Mutational analysis of a nanobody designed against 8-oxo-dGTP diphosphatase

The target is 8-oxo-dGTP diphosphatase from the Terrabacteria group.

Target sequence: MINVVAAIIKNKEGKILIAQRNLKKAQGGLWEFPGGKVEYGETQEAAIVREIKEELNMDIKFDECFDEKIYKYPEKTIRLIAINCSMIGDTYEVREHEQIVWVTPDEFFNYKFAPADIYFVNKIVNNK

Starting nanobody, numbered sequentially along the chain: EVQLVESGGGLVQAGGSLRLSCVASGIDISSDVMAWYRQPPGNERDWVATIFDENTDYADSVKGRFTVSRDNAKNTLYLQMNSLEPEDTATYYCWDAFSPIWGQGTLVTVSS

Computed backbone of the complex, before any changes:
Amino acid sequence: MINVVAAIIKNKEGKILIAQRNLKKAQGGLWEFPGGKVEYGETQEAAIVREIKEELNMDIKFDECFDEKIYKYPEKTIRLIAINCSMIGDTYEVREHEQIVWVTPDEFFNYKFAPADIYFVNKIVNNK
Amino acid sequence: EVQLVESGGGLVQAGGSLRLSCVASGIDISSDVMAWYRQPPGNERDWVATIFDENTDYADSVKGRFTVSRDNAKNTLYLQMNSLEPEDTATYYCWDAFSPIWGQGTLVTVSS
């Protein structure tokens, strides 16, 4: 089973970051909560901070685990772990994604999300 | 033209049941992420249920009472609603994540 962390990052205005996957990558052009695989011996907090720094050059604070969902695919099982985070400061650099946007939950429905992220989209919508 | 059309809403007594249908045209929904949302009077739209392949997910408020399913031969999404409560009163919307597109909604009123 592969552990993957995804960040639900809020800015000072309370808006949530979503990122558009690079068009040349798998599921390119779909929107997601950014993150990546937890490496061997790495905590979820260390993983999400590292991944967001690598992908966005953004400093974030780990706040708490939000939710998780297990996805069984033919060749692998993924545990996708959504983590509530806060943006530290206001600087970033989009390094790997096509773009990012800051949105309210009501605006999620304007975006085509990767299927695995839709569970968390819906959980956020109902906790607003 | 891609279109989702909901039906099956109406007035029902508390404790009763309804089955909503959402017929899709212009797209094949058989492998899409499909969902039901609802908008109570004067409130924002809430998520109710999602289906993706064999996987279903439900909002806590409807677990055990509502069942989402689809009939791929009819290109139709269903929501079976049992043990209805007045709090379930809302306009119910069908949604396809891959378009993305909303249906026009069907009104469900649950009286006490």

All structures are models, and every gain, loss or retention of binding is computed rather than measured.

The first candidate carries D57H in CDR2 of the nanobody, where D57 forms a salt bridge with target K69 and packs against target Y119. It is predicted to bind much more weakly than the starting design, which remains the running best. No reliable bound arrangement emerges. Histidine is bulkier than aspartate and mostly uncharged, so it probably cannot replace the carboxylate beside the lysine.

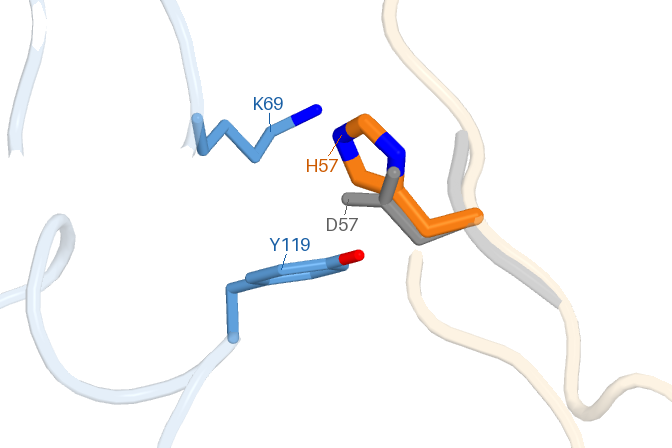
D57H, superimposed on the earlier design's pose near target K69 and Y119, with the old side chain in gray, the new one in orange and target residues in blue. Throughout, dashed lines are the polar contacts of just the one model drawn; the discussion ignores those that don't recur across predictions.

The next mutation, N55G, alters a CDR2 asparagine that has no persistent contact with the target. The modelled interface deteriorates sharply, and the mutation is discarded. The nanobody can no longer be placed with confidence, which lost contacts do not explain. One possibility is that glycine loosens the loop that presents D57.

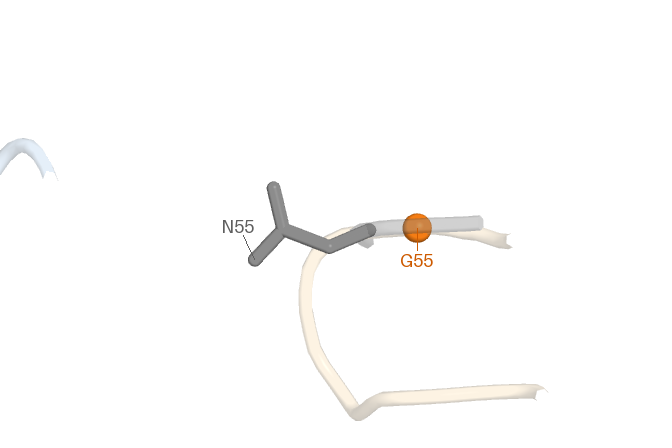
N55G, with no target residue near enough to be drawn.

In CDR1, D32S replaces an aspartate that likewise makes no lasting contact. This mutation is expected to enhance affinity, and the candidate becomes the running best. S32 does not engage the target either, so any benefit is presumably indirect, perhaps through the removal of a charge or an effect on neighbouring V33, which rests on target P115 and I118.

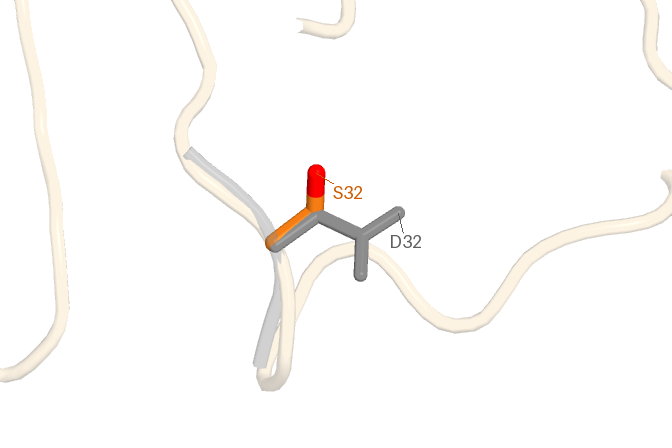
D32S, with no target residue close enough to show.

With S32 in place, D57S substitutes a small hydroxyl side chain for the aspartate that pairs with target K69 and lies against Y119. Predicted binding is far weaker than that of the running best, and D57 is kept. The model yields no dependable complex. Serine can form hydrogen bonds, but these are apparently no substitute for the charge pair.

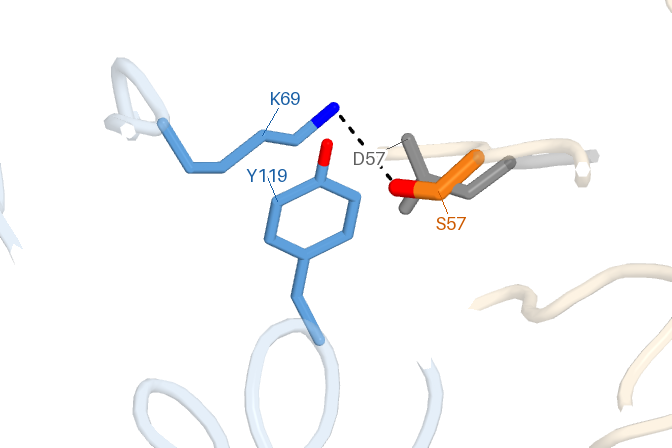
D57S beside target K69 and Y119.

D57E retains the negative charge at the same site facing target K69 and Y119, while lengthening the side chain by a methylene group. The candidate is predicted to bind much more weakly and is set aside. Its position on the target is again uncertain. Charge alone therefore seems insufficient, and the reach of the side chain probably matters as well.

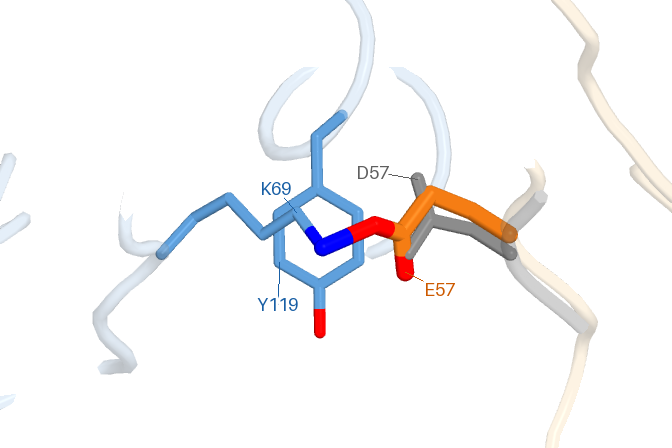
D57E alongside target K69 and Y119.

The adjacent CDR2 residue, which has no stable contact with the target, is changed from polar to hydrophobic by T56I. Predicted binding is essentially unchanged, and the running best retains threonine. I56 also stays clear of the target, and the likely tolerance comes from both residues being branched at the beta carbon and having similar backbone preferences.

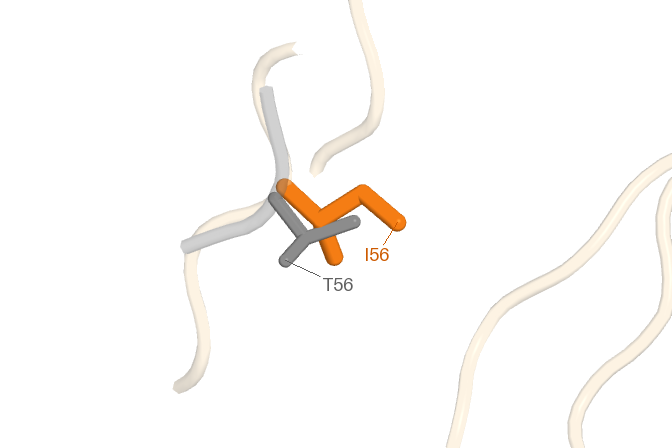
T56I, with no target residue within drawing distance.

D57G removes altogether the side chain that meets target K69 and Y119. It is expected to reduce affinity severely and is not carried forward. No convincing binding mode is found. Glycine offers neither charge nor packing surface, and the result adds to the evidence that this design depends on aspartate here.

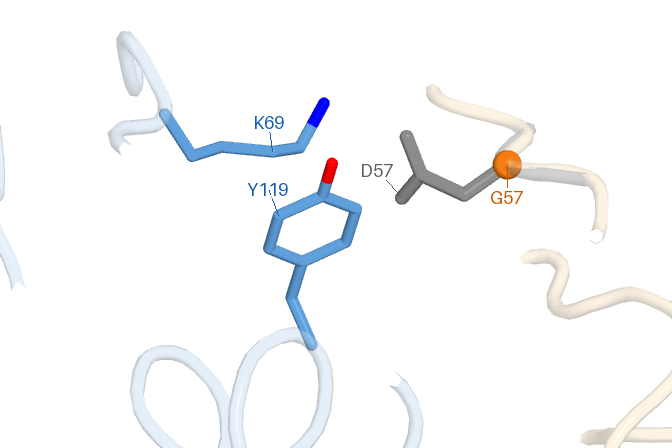
D57G, overlaid on the earlier design's pose, with target K69 and Y119.

Returning to position 55, N55D converts the non-contacting asparagine into an acid of almost the same shape. The modelled interface improves, and the mutation joins D32S in the running best. D55 forms a salt bridge with target K69, which is now engaged by both D55 and D57. The added charge probably accounts for the gain, and, unlike glycine, aspartate should preserve the conformational preferences of the loop.

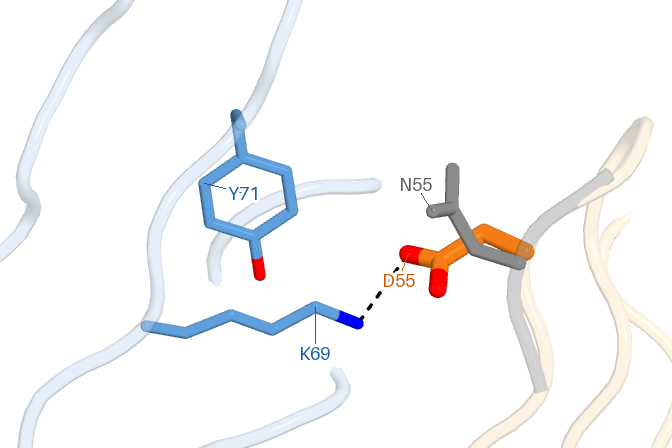
N55D near target K69 and Y71.

In CDR3, P100L replaces a proline that only grazes target F109. This candidate is predicted to bind more tightly and becomes the new running best. L100 packs against target N110 and Y111, while framework residue Y37 of the nanobody gains packing against target N122. Leucine plausibly reaches surface that the compact proline ring cannot, and may also let the nanobody settle more closely against the target helix bearing N122.

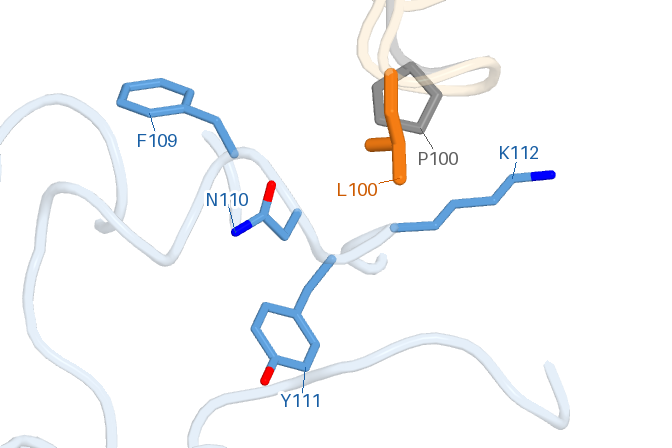
P100L with target F109, N110, Y111 and K112.

D57E is now examined in the background containing D55 and L100, where D57 still bridges to target K69 and packs on Y119. Predicted binding is weaker than that of the running best, so aspartate stays. This time the complex holds together, with E57 keeping the salt bridge and packing against both K69 and Y119. The intervening mutations may cushion the substitution. The contacts do not explain the remaining penalty, although the longer, more flexible side chain may fit less comfortably.

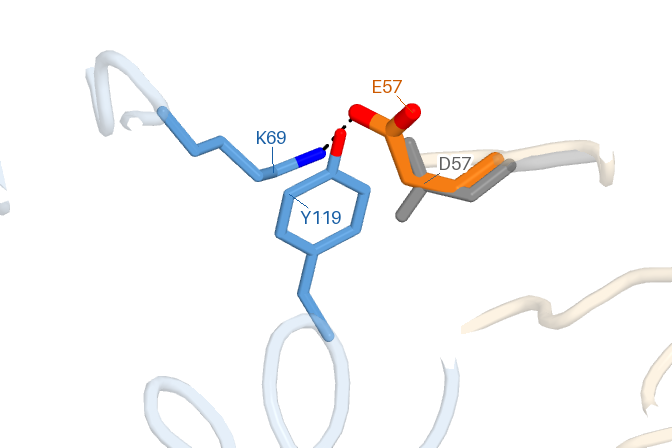
D57E in the background containing D55 and L100, with target K69 and Y119.

At the base of CDR3, W95V exchanges a tryptophan that packs on target F109 for a small aliphatic residue. The modelled interface deteriorates drastically, and the mutation is rejected. The candidate has no well-defined pose. Nanobody W95, Y37 and W102 normally gather around F109, and valine is probably too small to fill the space left in this aromatic cluster.

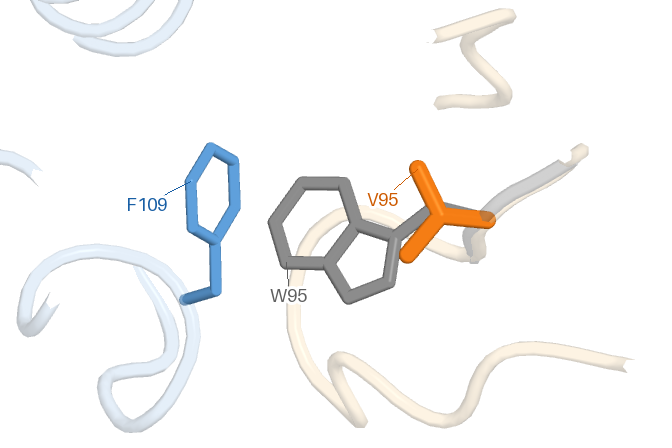
W95V, placed on the earlier design's pose, next to target F109.

F52W enlarges the CDR2 aromatic ring that rests on target P115. Affinity is expected to stay about the same, leaving the running best as it is. W52 keeps the proline contact and also reaches target Y71. Either ring appears able to cover P115, and the additional contact brings no evident advantage.

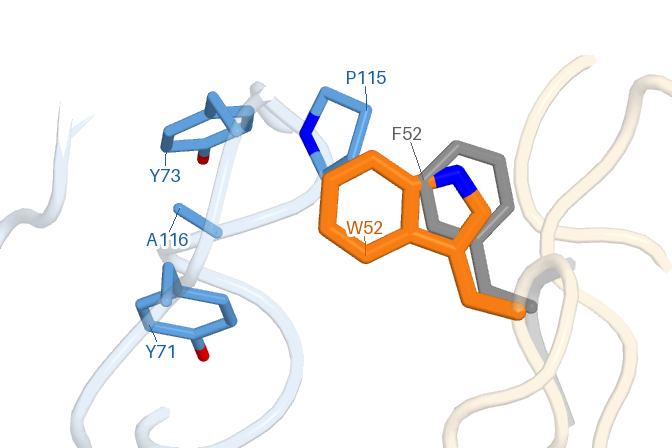
F52W among target Y71, Y73, P115 and A116.

The next candidate, L100G, strips away the CDR3 side chain lying against target N110 and Y111. It is predicted to bind far more weakly, and leucine is retained. G100 makes no sustained contact, and nanobody Y37 loses its packing against target N122. This reverses the contact gains seen with P100L and suggests that bulk at position 100 helps seat the wider interface. Glycine may also make the loop too mobile.

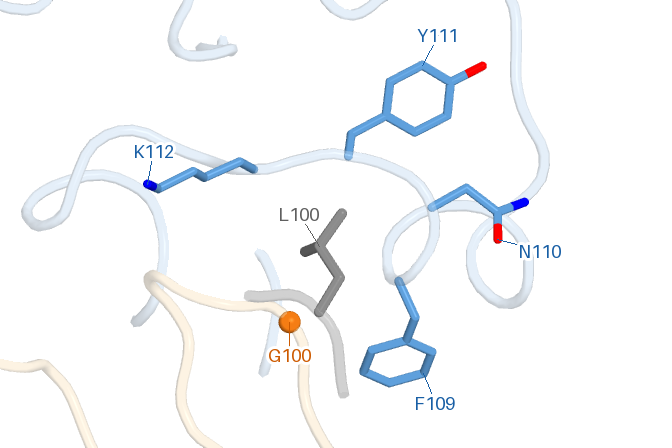
L100G with target F109, N110, Y111 and K112.

A59S adds a hydroxyl group to a CDR2 alanine that just brushes target N126. The modelled interface is of similar quality, and the mutation is not adopted. S59 touches N126 just as lightly, suggesting a peripheral position that accepts either small residue.

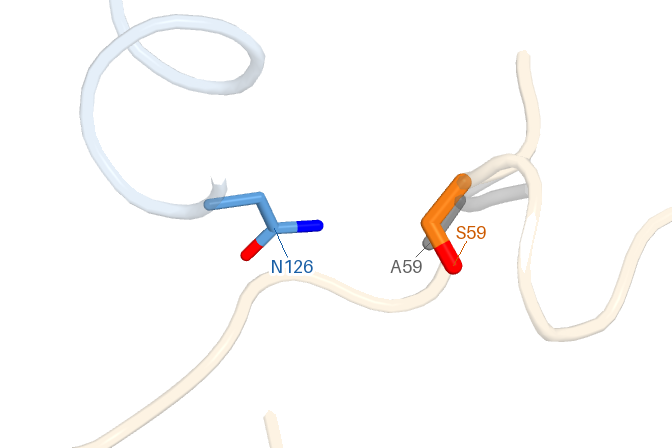
A59S next to target N126.

W95S places a small polar residue where the nanobody's tryptophan meets target F109. A large reduction in affinity is expected, and the running best keeps W95. As with valine, no trustworthy complex is obtained. Since a hydrophobic and a polar replacement fare alike, the likely common cause is loss of the broad indole ring, whether it serves to contact F109 or to support CDR3.

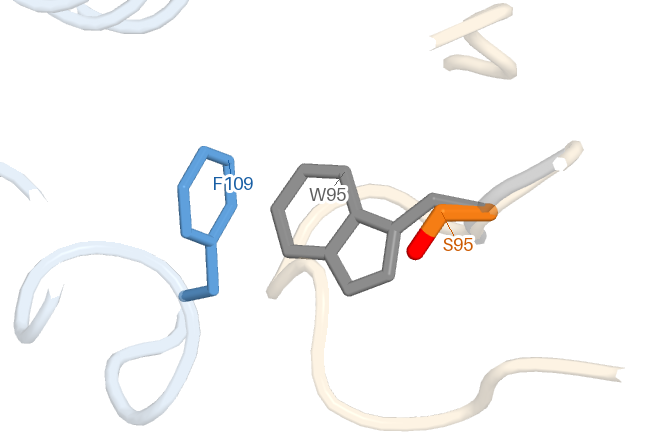
W95S, superimposed on the earlier design's pose, near target F109.

Further along CDR3, F98V shrinks a phenylalanine that packs against target P115. Predicted binding is comparable to that of the running best, which is left unaltered. V98 gives up the proline contact and instead makes a backbone hydrogen bond to target K112, as F98 does in the starting design. The ring may be dispensable because this bond compensates, or because nanobody V33 and F52 also cover P115.

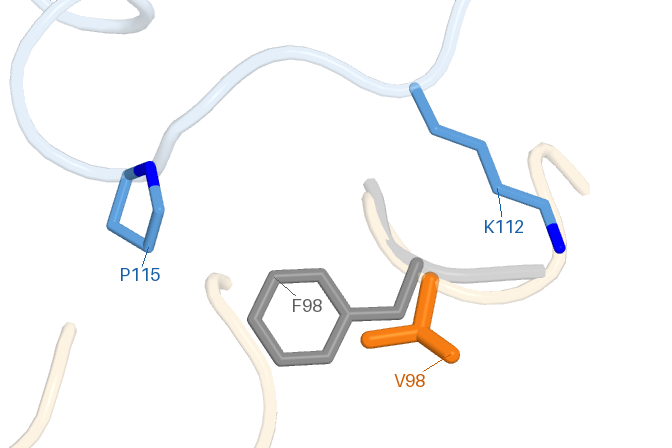
F98V with target K112 and P115.

F52D introduces a short acidic side chain in place of the CDR2 ring on target P115. Predicted binding is much weaker, and the mutation is dropped. D52 leaves P115 and makes only glancing contact with target Y71, while nanobody Y37 no longer packs against N122. Together with the tolerance of tryptophan, this suggests that the site needs a broad nonpolar face and is poorly suited to a charge.

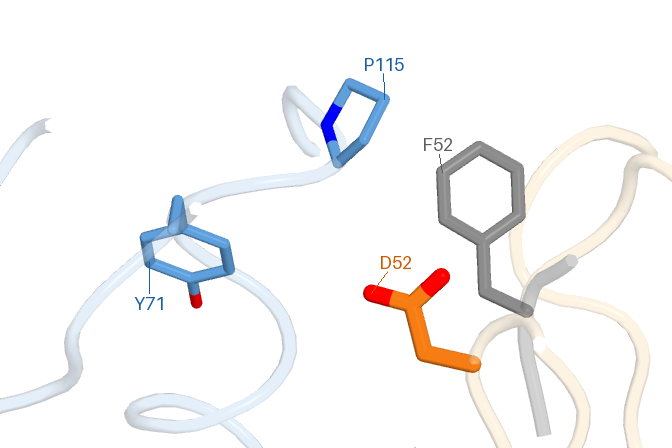
F52D near target Y71 and P115.

The best design overall is D32S/N55D/P100L. It is predicted to bind far more tightly than the starting nanobody, and its interface is modelled with confidence.

Final sequence: EVQLVESGGGLVQAGGSLRLSCVASGIDISSSVMAWYRQPPGNERDWVATIFDEDTDYADSVKGRFTVSRDNAKNTLYLQMNSLEPEDTATYYCWDAFSLIWGQGTLVTVSS

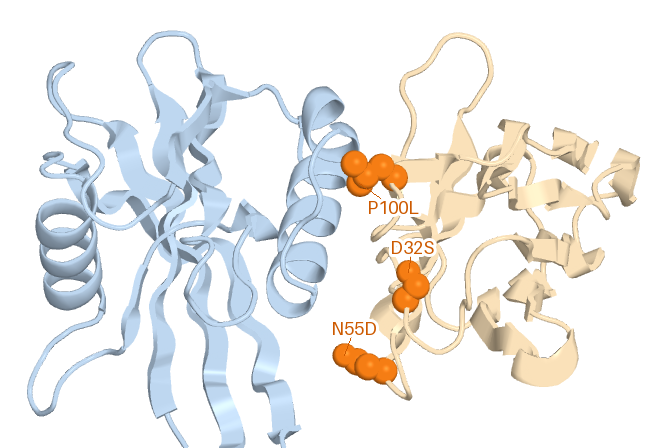
The final complex, with the target in pale blue, the nanobody in pale orange and the side chains that differ from the start as orange spheres.

For this target, the predictions favor a binder that combines acidic residues at target K69 with substantial nonpolar side chains around F109 to Y111 and over P115. Aspartate is preferred at both nanobody positions 55 and 57, with D57 also packing against target Y119. Position 95 calls for tryptophan against F109, position 52 for an aromatic ring over P115, and position 100 for a side chain such as leucine that reaches N110 and Y111. Serine is favored over aspartate at position 32, for reasons the contacts do not reveal.

The modelled interface also includes nanobody V33 on target P115 and I118, W102 on F109, Y37 on F109 and N122, T50 and W47 along N122 and N126, and E44 and R45 at K128. These binder positions are not varied here, so their preferences remain open. Positions 56, 59 and 98 accept the substitutions examined without a predicted gain. The changes to avoid, according to the predictions, are glycine at 55 or 100, a small residue at 95, an acid at 52, and replacement of D57, even by glutamate.